The starting design is an antibody Fv whose heavy chain (HC) and light chain (LC) both rest against the target, a response regulator receiver domain.

Target sequence: MSEPQAKVPDQRRDIHVLLVEDEPAIGMACQRVLTGRGFKVTVAVDGQAAQSLLESNAYDICLLDIRTPQISGEELFKWIQVKRPELVPSVILTTGDVISGDTARFIQTSGRPSLPKPFAPNELLEIVTAVLGQLPYESGK

Starting design: VH: QVQLVESGGGVVQPGGSLRLSCAASGFPFRYSNMHWVRQVPGKGLEWVAIIRARRNEKYYADSVQGRFTISRDNSKKTLFLRMNSLRAEDTAVYYCAKFDLNLLALDYWGQGTLVTVSS VL: DIQMTQSPSTLSASVGDRVTITCRASQGILSFLAWYQQKPGKAPKLLIYKISRLQSGVPSRFSGSGSGTEFTLTITSLQPEDFATYYCQQLYRGGTFGQGTKVEIK

In silico complex, binder last:
């Protein structure tokens, strides 16, 4: 009977991003930007898929579109606050170009950074870098 | 209305220890990155340490590495700086400050608390 | 630590003058550059974030520019309330400050 192997500390650890985005073009663009910088990206096309992934997987960053089908991004964030509170500091919100007063209040009270669409590739990379503290490859050197 | 209030400053001998506190209110403290910054009276600002909300990652200035420990108590909304092996050059006003992830800057600062290291 | 070199250390100027302060980073810091104003006996106040963005309530006579490793704070028409000490800060790794620039009445 083999003992479970201790997780080896990796000087180069892969950063795993959960991207919750129902728009295929936006999801593909974000995925290309992030994978081009060495991140692993899993895309969830709706909030129910995202919740299922969060129940069984670890992620370093969660990019969460507030308005997603099935389970809204707001509902998913509240679920994270209860079930995976350690992930809350890793959440980045994305929003559409039109924001209701209710959505604005949610963003403000969430304490999370938000990226209104459309956003530039450097804006995405900057906020991910800020949440992680530095880029995952060679940034510590 | 964001408020940060430092306390615990005072006079201490070289080689001694001191713990500073920063009481926070008016923002989601548990999800915020927090900094300590110090200033020798009449001199410039010197960054001391950061504690991130994400995984409680901690980074220190080279000048204090191994002697100072930053920590937090999210239930009490309090940031701490434990200072050991104090030296004369650690004499300064110590500020706590809040990092804003949208601004990528320290947007709110406390009033500071004075630490004097003298024999 | 990332070194931040700020110049000049002291600057004498008159009301109405254009003032320029320079800050150089020892390595690239992306857009993680902020400017602060500090008056005697007060905590620093955020002026500019992300190199060139004005914080709410900051007069438009303040502007920031630069990229890579070289950054500039400009005051286009100095007012009496602008006599203070100014600091740059990088927040890419930790949060090191420049040495400060004291702007004094000529």
């Amino acid at each position: 009977m083999s003992e479970p192997q201790a997780k080896v500390p990796d000087q180069r650890r892969d950063i795993h991003v959960l991207l919750v985005e129902d728009e295929p073009a936006i999801g593909m663009a974000c995925q290309r930007v992030l994978t081009g910088r060495g991140f692993k990206v899993t895309v969830a096309v709706d909030g129910q898929a995202a919740q299922s992934l969060l129940e069984s997987n670890a992620y370093d960053i969660c990019l969460l579109d507030i308005r997603t089908p099935q389970i809204s991004g707001e509902e998913l964030f509240k679920w994270i606050q209860v079930k995976r509170p350690e992930l809350v500091p890793s959440v980045i919100l994305t929003t559409g170009d039109v924001i209701s007063g209710d959505t604005a209040r949610f963003i403000q009270t969430s304490g999370r950074p938000s990226l209104p669409k459309p956003f530039a590739p450097n804006e995405l990379l900057e906020i991910v870098t800020a949440v992680l503290g530095q880029l995952p490859y060679e940034s510590g050197k | 209305q964001v408020q940060l209030v430092e306390s615990g400053g005072g006079v201490v001998q070289p080689g001694g220890s001191l713990r500073l506190s920063c009481a926070a209110s008016g923002f989601p403290f548990r999800y915020s990155n927090m900094h300590w910054v110090r200033q020798v009276p009449g001199k410039g600002l010197e960054w001391v340490a950061i504690i991130r909300a994400r995984r409680n990652e901690k980074y220190y200035a080279d000048s204090v590495q191994g002697r100072f420990t930053i920590s937090r108590d999210n239930s009490k909304k309090t940031l701490f700086l434990r200072m050991n092996s104090l030296r004369a050059e650690d004499t300064a006003v110590y500020y706590c400050a809040k990092f804003d992830l949208n601004l990528l800057a320290l947007d709110y600062w406390g009033q500071g608390t004075l630490v004097t290291v003298s024999s | 630590d990332i070194q931040m070199t700020q110049s000049p250390s002291t600057l004498s100027a008159s009301v109405g003058d254009r003032v320029t302060i320079t800050c150089r980073a020892s390595q690239g810091i992306l857009s993680f550059l902020a400017w602060y104003q500090q008056k005697p006996g007060k905590a620093p106040k955020l002026l500019i974030y992300k190199i060139s963005r004005l914080q709410s309530g900051v007069p438009s006579r303040f502007s920031g520019s630069g990229s890579g490793t070289e950054f500039t704070l400009t005051i286009t028409s100095l007012q009496p309330e602008d006599f203070a000490t100014y600091y740059c800060q990088q927040l890419y790794r930790g949060g090191t400050f420049g040495q400060g620039t004291k702007v004094e009445i000529k």

Residues are numbered sequentially along each chain. HC Arg54 and Arg55 form salt bridges with target Asp60, while HC Leu101 covers target Pro113, Ala130 and Val131. LC Ser31 and Phe32 meet the target helix bearing Glu126, Thr129 and Ala130.

All structures and binding effects here are computed, not measured. Each mutant is built from and compared with the reference, the best design so far, and its swaps are kept only if it ranks higher.

## Mutant 1

What does HC Pro28→His do in CDR-H1?

Result: It ranks about the same. Histidine keeps proline's contact with target Gly111 and adds a hydrogen bond to the target Thr109 backbone, which may only repay the cost of displacing water.

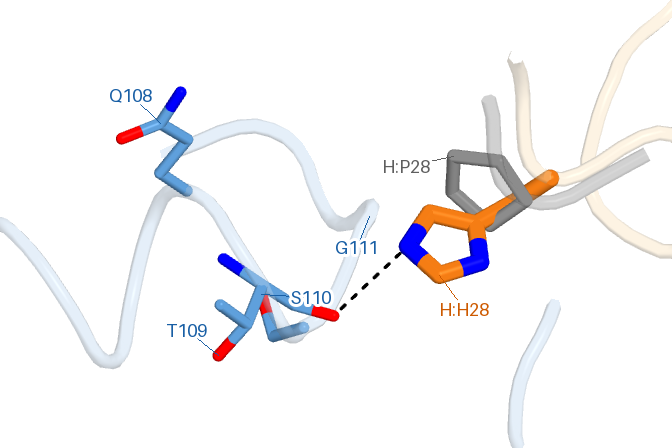
HC Pro28→His near target Thr109 and Gly111, with the old side chain gray, the new one orange and target residues blue. Here and below, any dashes link polar atoms that lie close in one sampled model; the text follows the consensus of the predictions, so the two can differ.

## Mutant 2

How does HC Glu57→Pro in CDR-H2 fare with LC Ser31→Gly in CDR-L1?

Result: Predicted binding is essentially unchanged. HC Glu57 only grazes target Leu132, and proline makes no lasting contact. LC Gly31 still hydrogen-bonds to target Glu126, using its backbone, which may compensate for the missing hydroxyl.

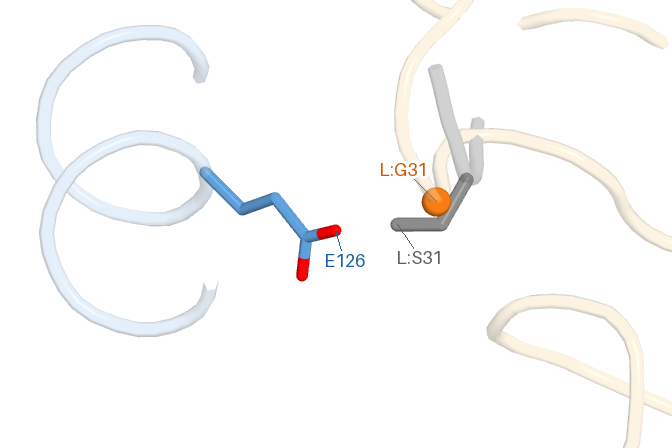
LC Ser31→Gly beside target Glu126.

## Mutant 3

What follows from HC Arg54→Asn in CDR-H2 plus LC Arg93→Tyr in CDR-L3?

Result: The mutant ranks far lower and cannot be placed reliably on the target. HC Arg54 engages the side chain and backbone of target Asp60, hydrogen-bonds to Ser90 and leans on Val131. Short, neutral asparagine probably cannot do the same. LC Arg93 only brushes target Gln134, though its swap may contribute.

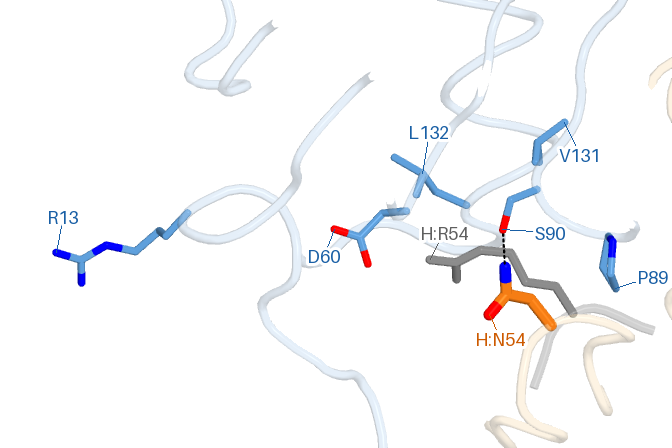
HC Arg54→Asn among target Asp60, Ser90 and Val131.

## Mutant 4

What if HC Arg55→Asn in CDR-H2 accompanies LC Phe32→Lys in CDR-L1?

Result: By the model, this mutant is much less likely to bind, and its position is uncertain. Asparagine lacks the charge that pairs with target Asp60, while lysine replaces a ring lying against target Thr129 and Ala130. Either loss could be responsible.

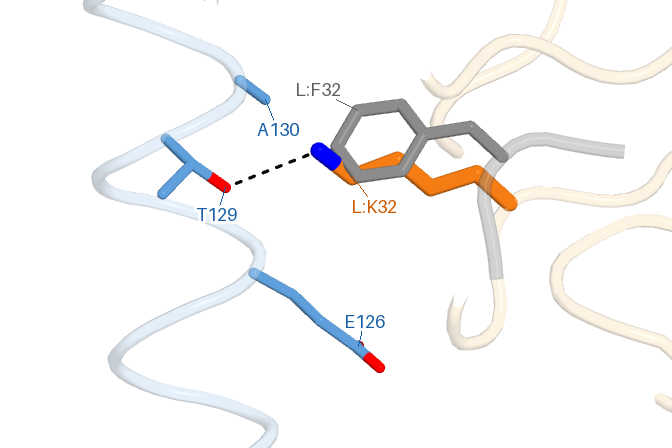
LC Phe32→Lys beside target Thr129 and Ala130.

## Mutant 5

How does CDR-L1 respond to LC Ser31→Asn and LC Phe32→Asn?

Result: The pair is predicted to weaken binding sharply, and no dependable structure emerges. In the reference, serine hydrogen-bonds to target Glu126 and phenylalanine covers the next helical turn. Losing the ring's broad nonpolar face is a plausible cause, but neither swap is tested alone.

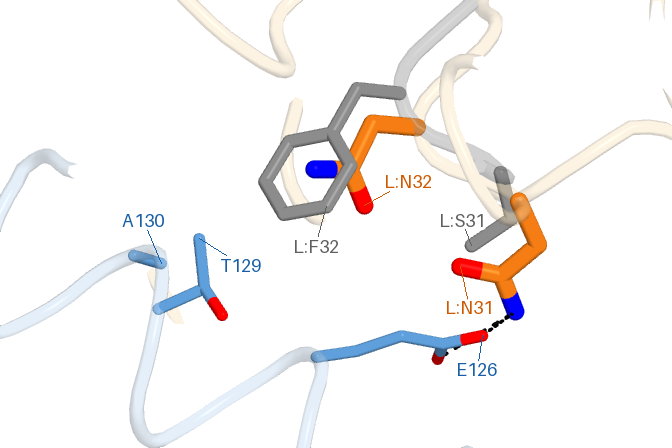
LC Ser31→Asn and Phe32→Asn near target Glu126, Thr129 and Ala130.

## Mutant 6

Where does HC Arg54→Lys with LC Ser31→Asn rank?

Result: It ranks far lower, with no trustworthy placement. Lysine keeps the charge but lacks arginine's branched head, which may be needed to reach target Asp60 and Ser90 together. The LC swap could also disturb the bond to target Glu126.

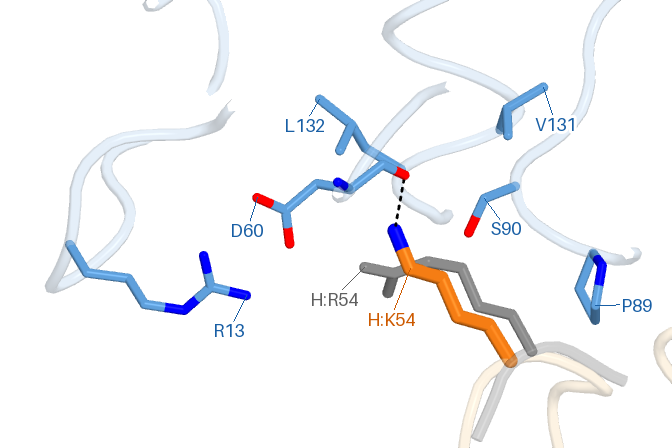
HC Arg54→Lys among target Asp60, Ser90 and Val131.

## Mutant 7

What does HC Pro28→Val do in CDR-H1?

Result: The swap is predicted to strengthen binding, and this mutant becomes the reference. Valine touches target Gly111 just as proline does, while HC Tyr31 loses contact with target Pro89. These contacts do not explain the gain; freedom from proline's rigid ring may let the loop settle better.

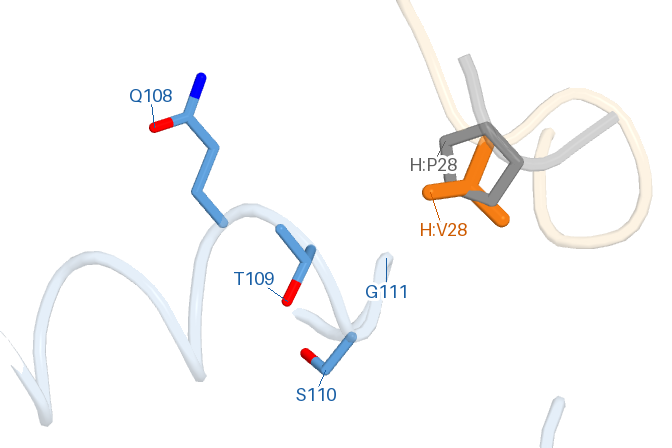
HC Pro28→Val near target Thr109, Ser110 and Gly111.

## Mutant 8

How does HC Leu104→Trp fare in CDR-H3?

Result: It is predicted to destabilize the complex severely, leaving the arrangement unresolved. Leucine only skims target Ala130, but there may be no room for tryptophan's double ring without reshaping the loop.

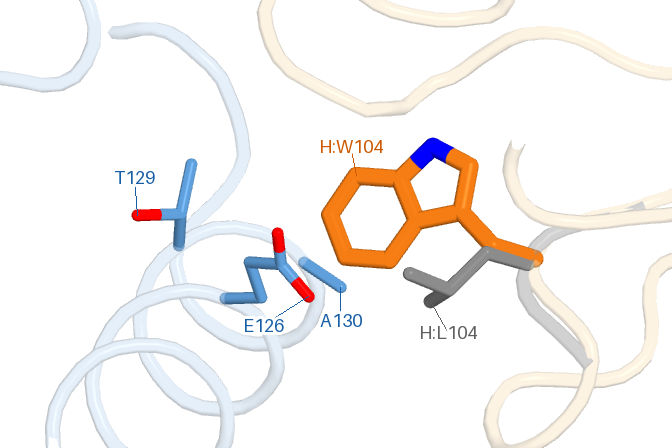
HC Leu104→Trp, laid onto the reference pose, near target Glu126, Thr129 and Ala130.

## Mutant 9

What happens with HC Tyr31→Lys in CDR-H1?

Result: The model finds binding far less likely and offers no reliable pose. Tyrosine rests against target Val88 and Gly111, a surface that probably suits a flat ring better than a flexible, charged chain.

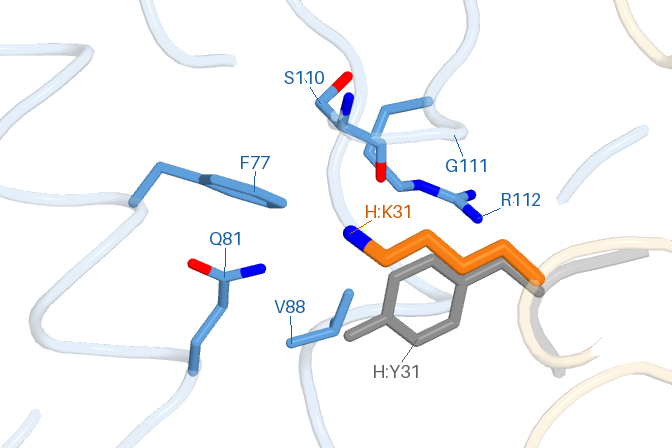
HC Tyr31→Lys, laid onto the reference pose, near target Val88, Gly111 and Arg112.

## Mutant 10

What comes of combining HC Val28→Ala and HC Tyr31→Met?

Result: The mutant ranks far lower. Alanine loses steady contact with target Gly111, methionine touches target Val88 and Pro89 but not Gly111, and the binder shifts. Letting go of this target loop may explain the drop, though the swaps cannot be separated.

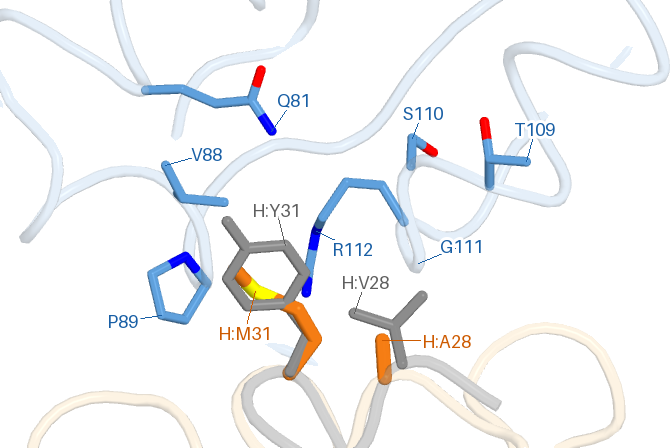
HC Val28→Ala and Tyr31→Met near target Val88, Pro89 and Gly111.

## Mutant 11

What follows from HC Arg52→Met in CDR-H2 plus LC Tyr92→Leu in CDR-L3?

Result: Together they are predicted to stabilize the complex, and both join HC Val28 in the reference. Methionine keeps arginine's contact with target Gly133. Where tyrosine only grazes target Thr129, leucine settles against target Leu135. The binder shifts, and LC Ser31 adds a backbone hydrogen bond to target Glu126. Better nonpolar fit may help, but neither swap can be credited alone.

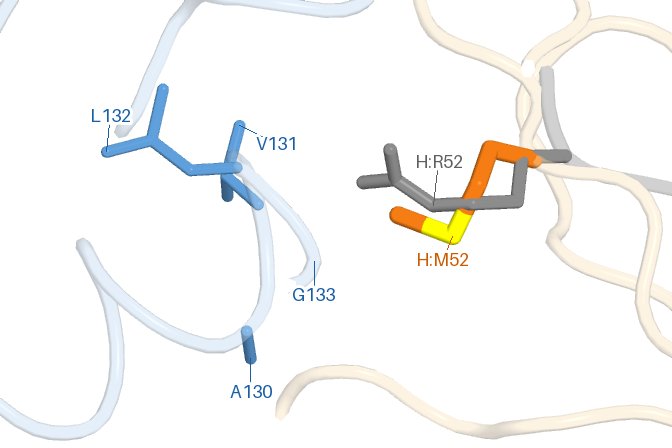
HC Arg52→Met beside target Leu132 and Gly133.

## Mutant 12

What does HC Leu104→Asn do in CDR-H3?

Result: It is predicted to weaken binding greatly. Leucine lightly touches target Glu126 and Ala130, asparagine brushes only Ala130, and LC Leu92 loses contact with target Leu135. With both a bulkier and a polar replacement ranking far lower, HC Leu104 may support the surrounding loops.

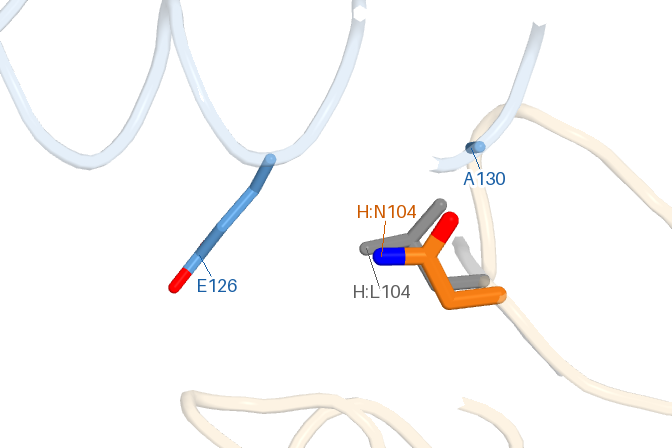
HC Leu104→Asn near target Glu126 and Ala130.

## Mutant 13

How does CDR-H2 respond to HC Tyr59→Thr?

Result: The ranking hardly moves, so tyrosine stays. Its glancing contact with target Gln134 disappears with threonine, suggesting that it contributes little.

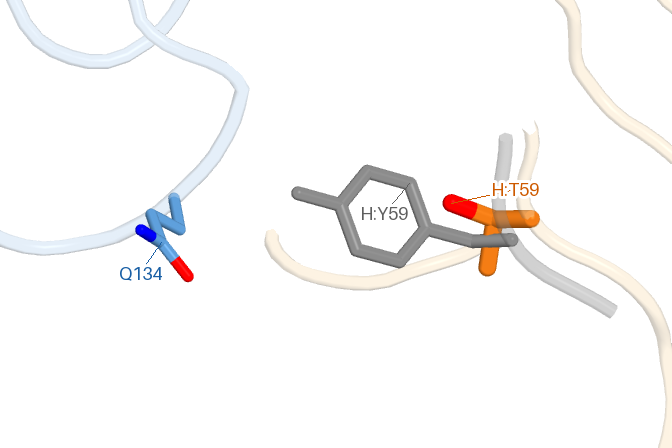
HC Tyr59→Thr near target Gln134.

## Mutant 14

What happens with HC Leu101→Arg in CDR-H3?

Result: The mutant is much less likely to bind, by the model, and has no clear placement. Leucine sits on nonpolar target Pro113, Ala130 and Val131, where arginine would probably bury a charge without a partner.

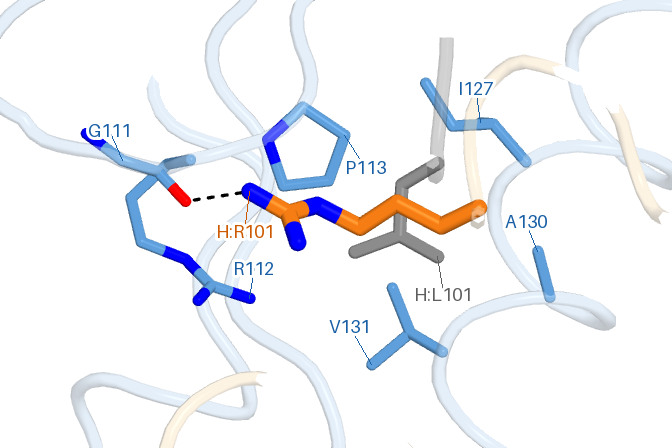
HC Leu101→Arg among target Pro113, Ala130 and Val131.

## Mutant 15

How does LC Leu30→Met fare in CDR-L1?

Result: It ranks higher and becomes the reference. Both residues lie against target Glu126, so the contacts leave the gain unexplained. Unbranched methionine may follow the helix surface more closely.

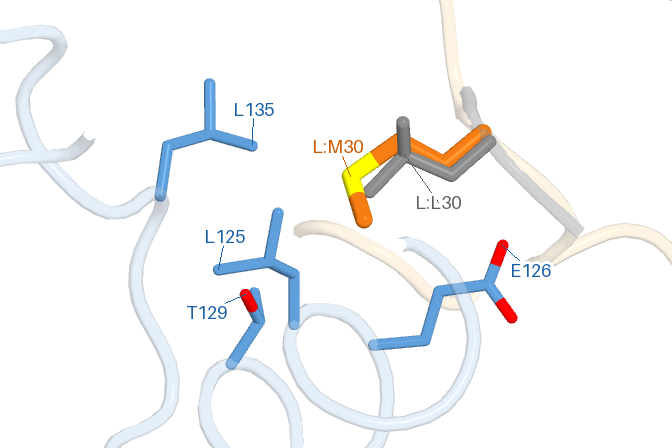
LC Leu30→Met near target Leu125, Glu126 and Thr129.

## Mutant 16

What does LC Arg93→Gln do in CDR-L3?

Result: Predicted binding stays about level, and the swap is not kept. Arginine has no lasting target contact and glutamine only skims target Gln134, consistent with a peripheral position.

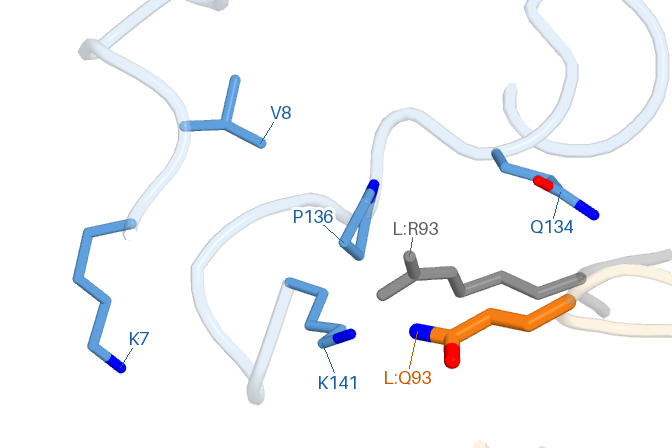
LC Arg93→Gln near target Gln134 and Pro136.

## What the target wants

The best design overall is mutant 15: VH: QVQLVESGGGVVQPGGSLRLSCAASGFVFRYSNMHWVRQVPGKGLEWVAIIMARRNEKYYADSVQGRFTISRDNSKKTLFLRMNSLRAEDTAVYYCAKFDLNLLALDYWGQGTLVTVSS VL: DIQMTQSPSTLSASVGDRVTITCRASQGIMSFLAWYQQKPGKAPKLLIYKISRLQSGVPSRFSGSGSGTEFTLTITSLQPEDFATYYCQQLLRGGTFGQGTKVEIK

It carries HC Pro28→Val, HC Arg52→Met, LC Leu30→Met and LC Tyr92→Leu. It ranks far higher than the start, and its interface is confidently predicted.

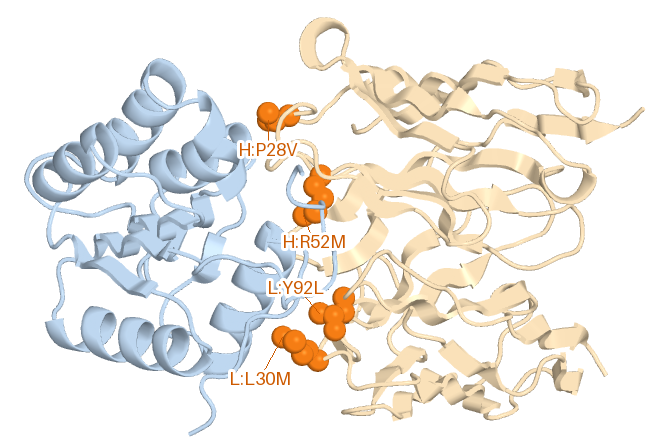
The final complex, with the target pale blue, the binder pale orange and side chains that differ from the start as orange spheres.

The predictions favor a nonpolar center, with HC Leu101 on target Pro113, Ala130 and Val131, and leucine at HC 104 as a likely support. They favor aromatic HC Tyr31 against target Val88 and Gly111. On the less direct evidence of paired swaps, they also favor LC Phe32 on the target helix and HC Arg54 and Arg55 at target Asp60. HC Asn102 hydrogen-bonds to the target Ser114 backbone, but its importance is untested.

Around these positions, the model prefers moderately sized nonpolar side chains: HC Val28 at target Gly111, LC Met30 at target Glu126, and, as a pair, HC Met52 and LC Leu92 at target Gly133 and Leu135. It disfavors positive charge at HC 31 or 101, extra bulk or polarity at HC 104, and combinations that remove LC Phe32 or either arginine facing target Asp60.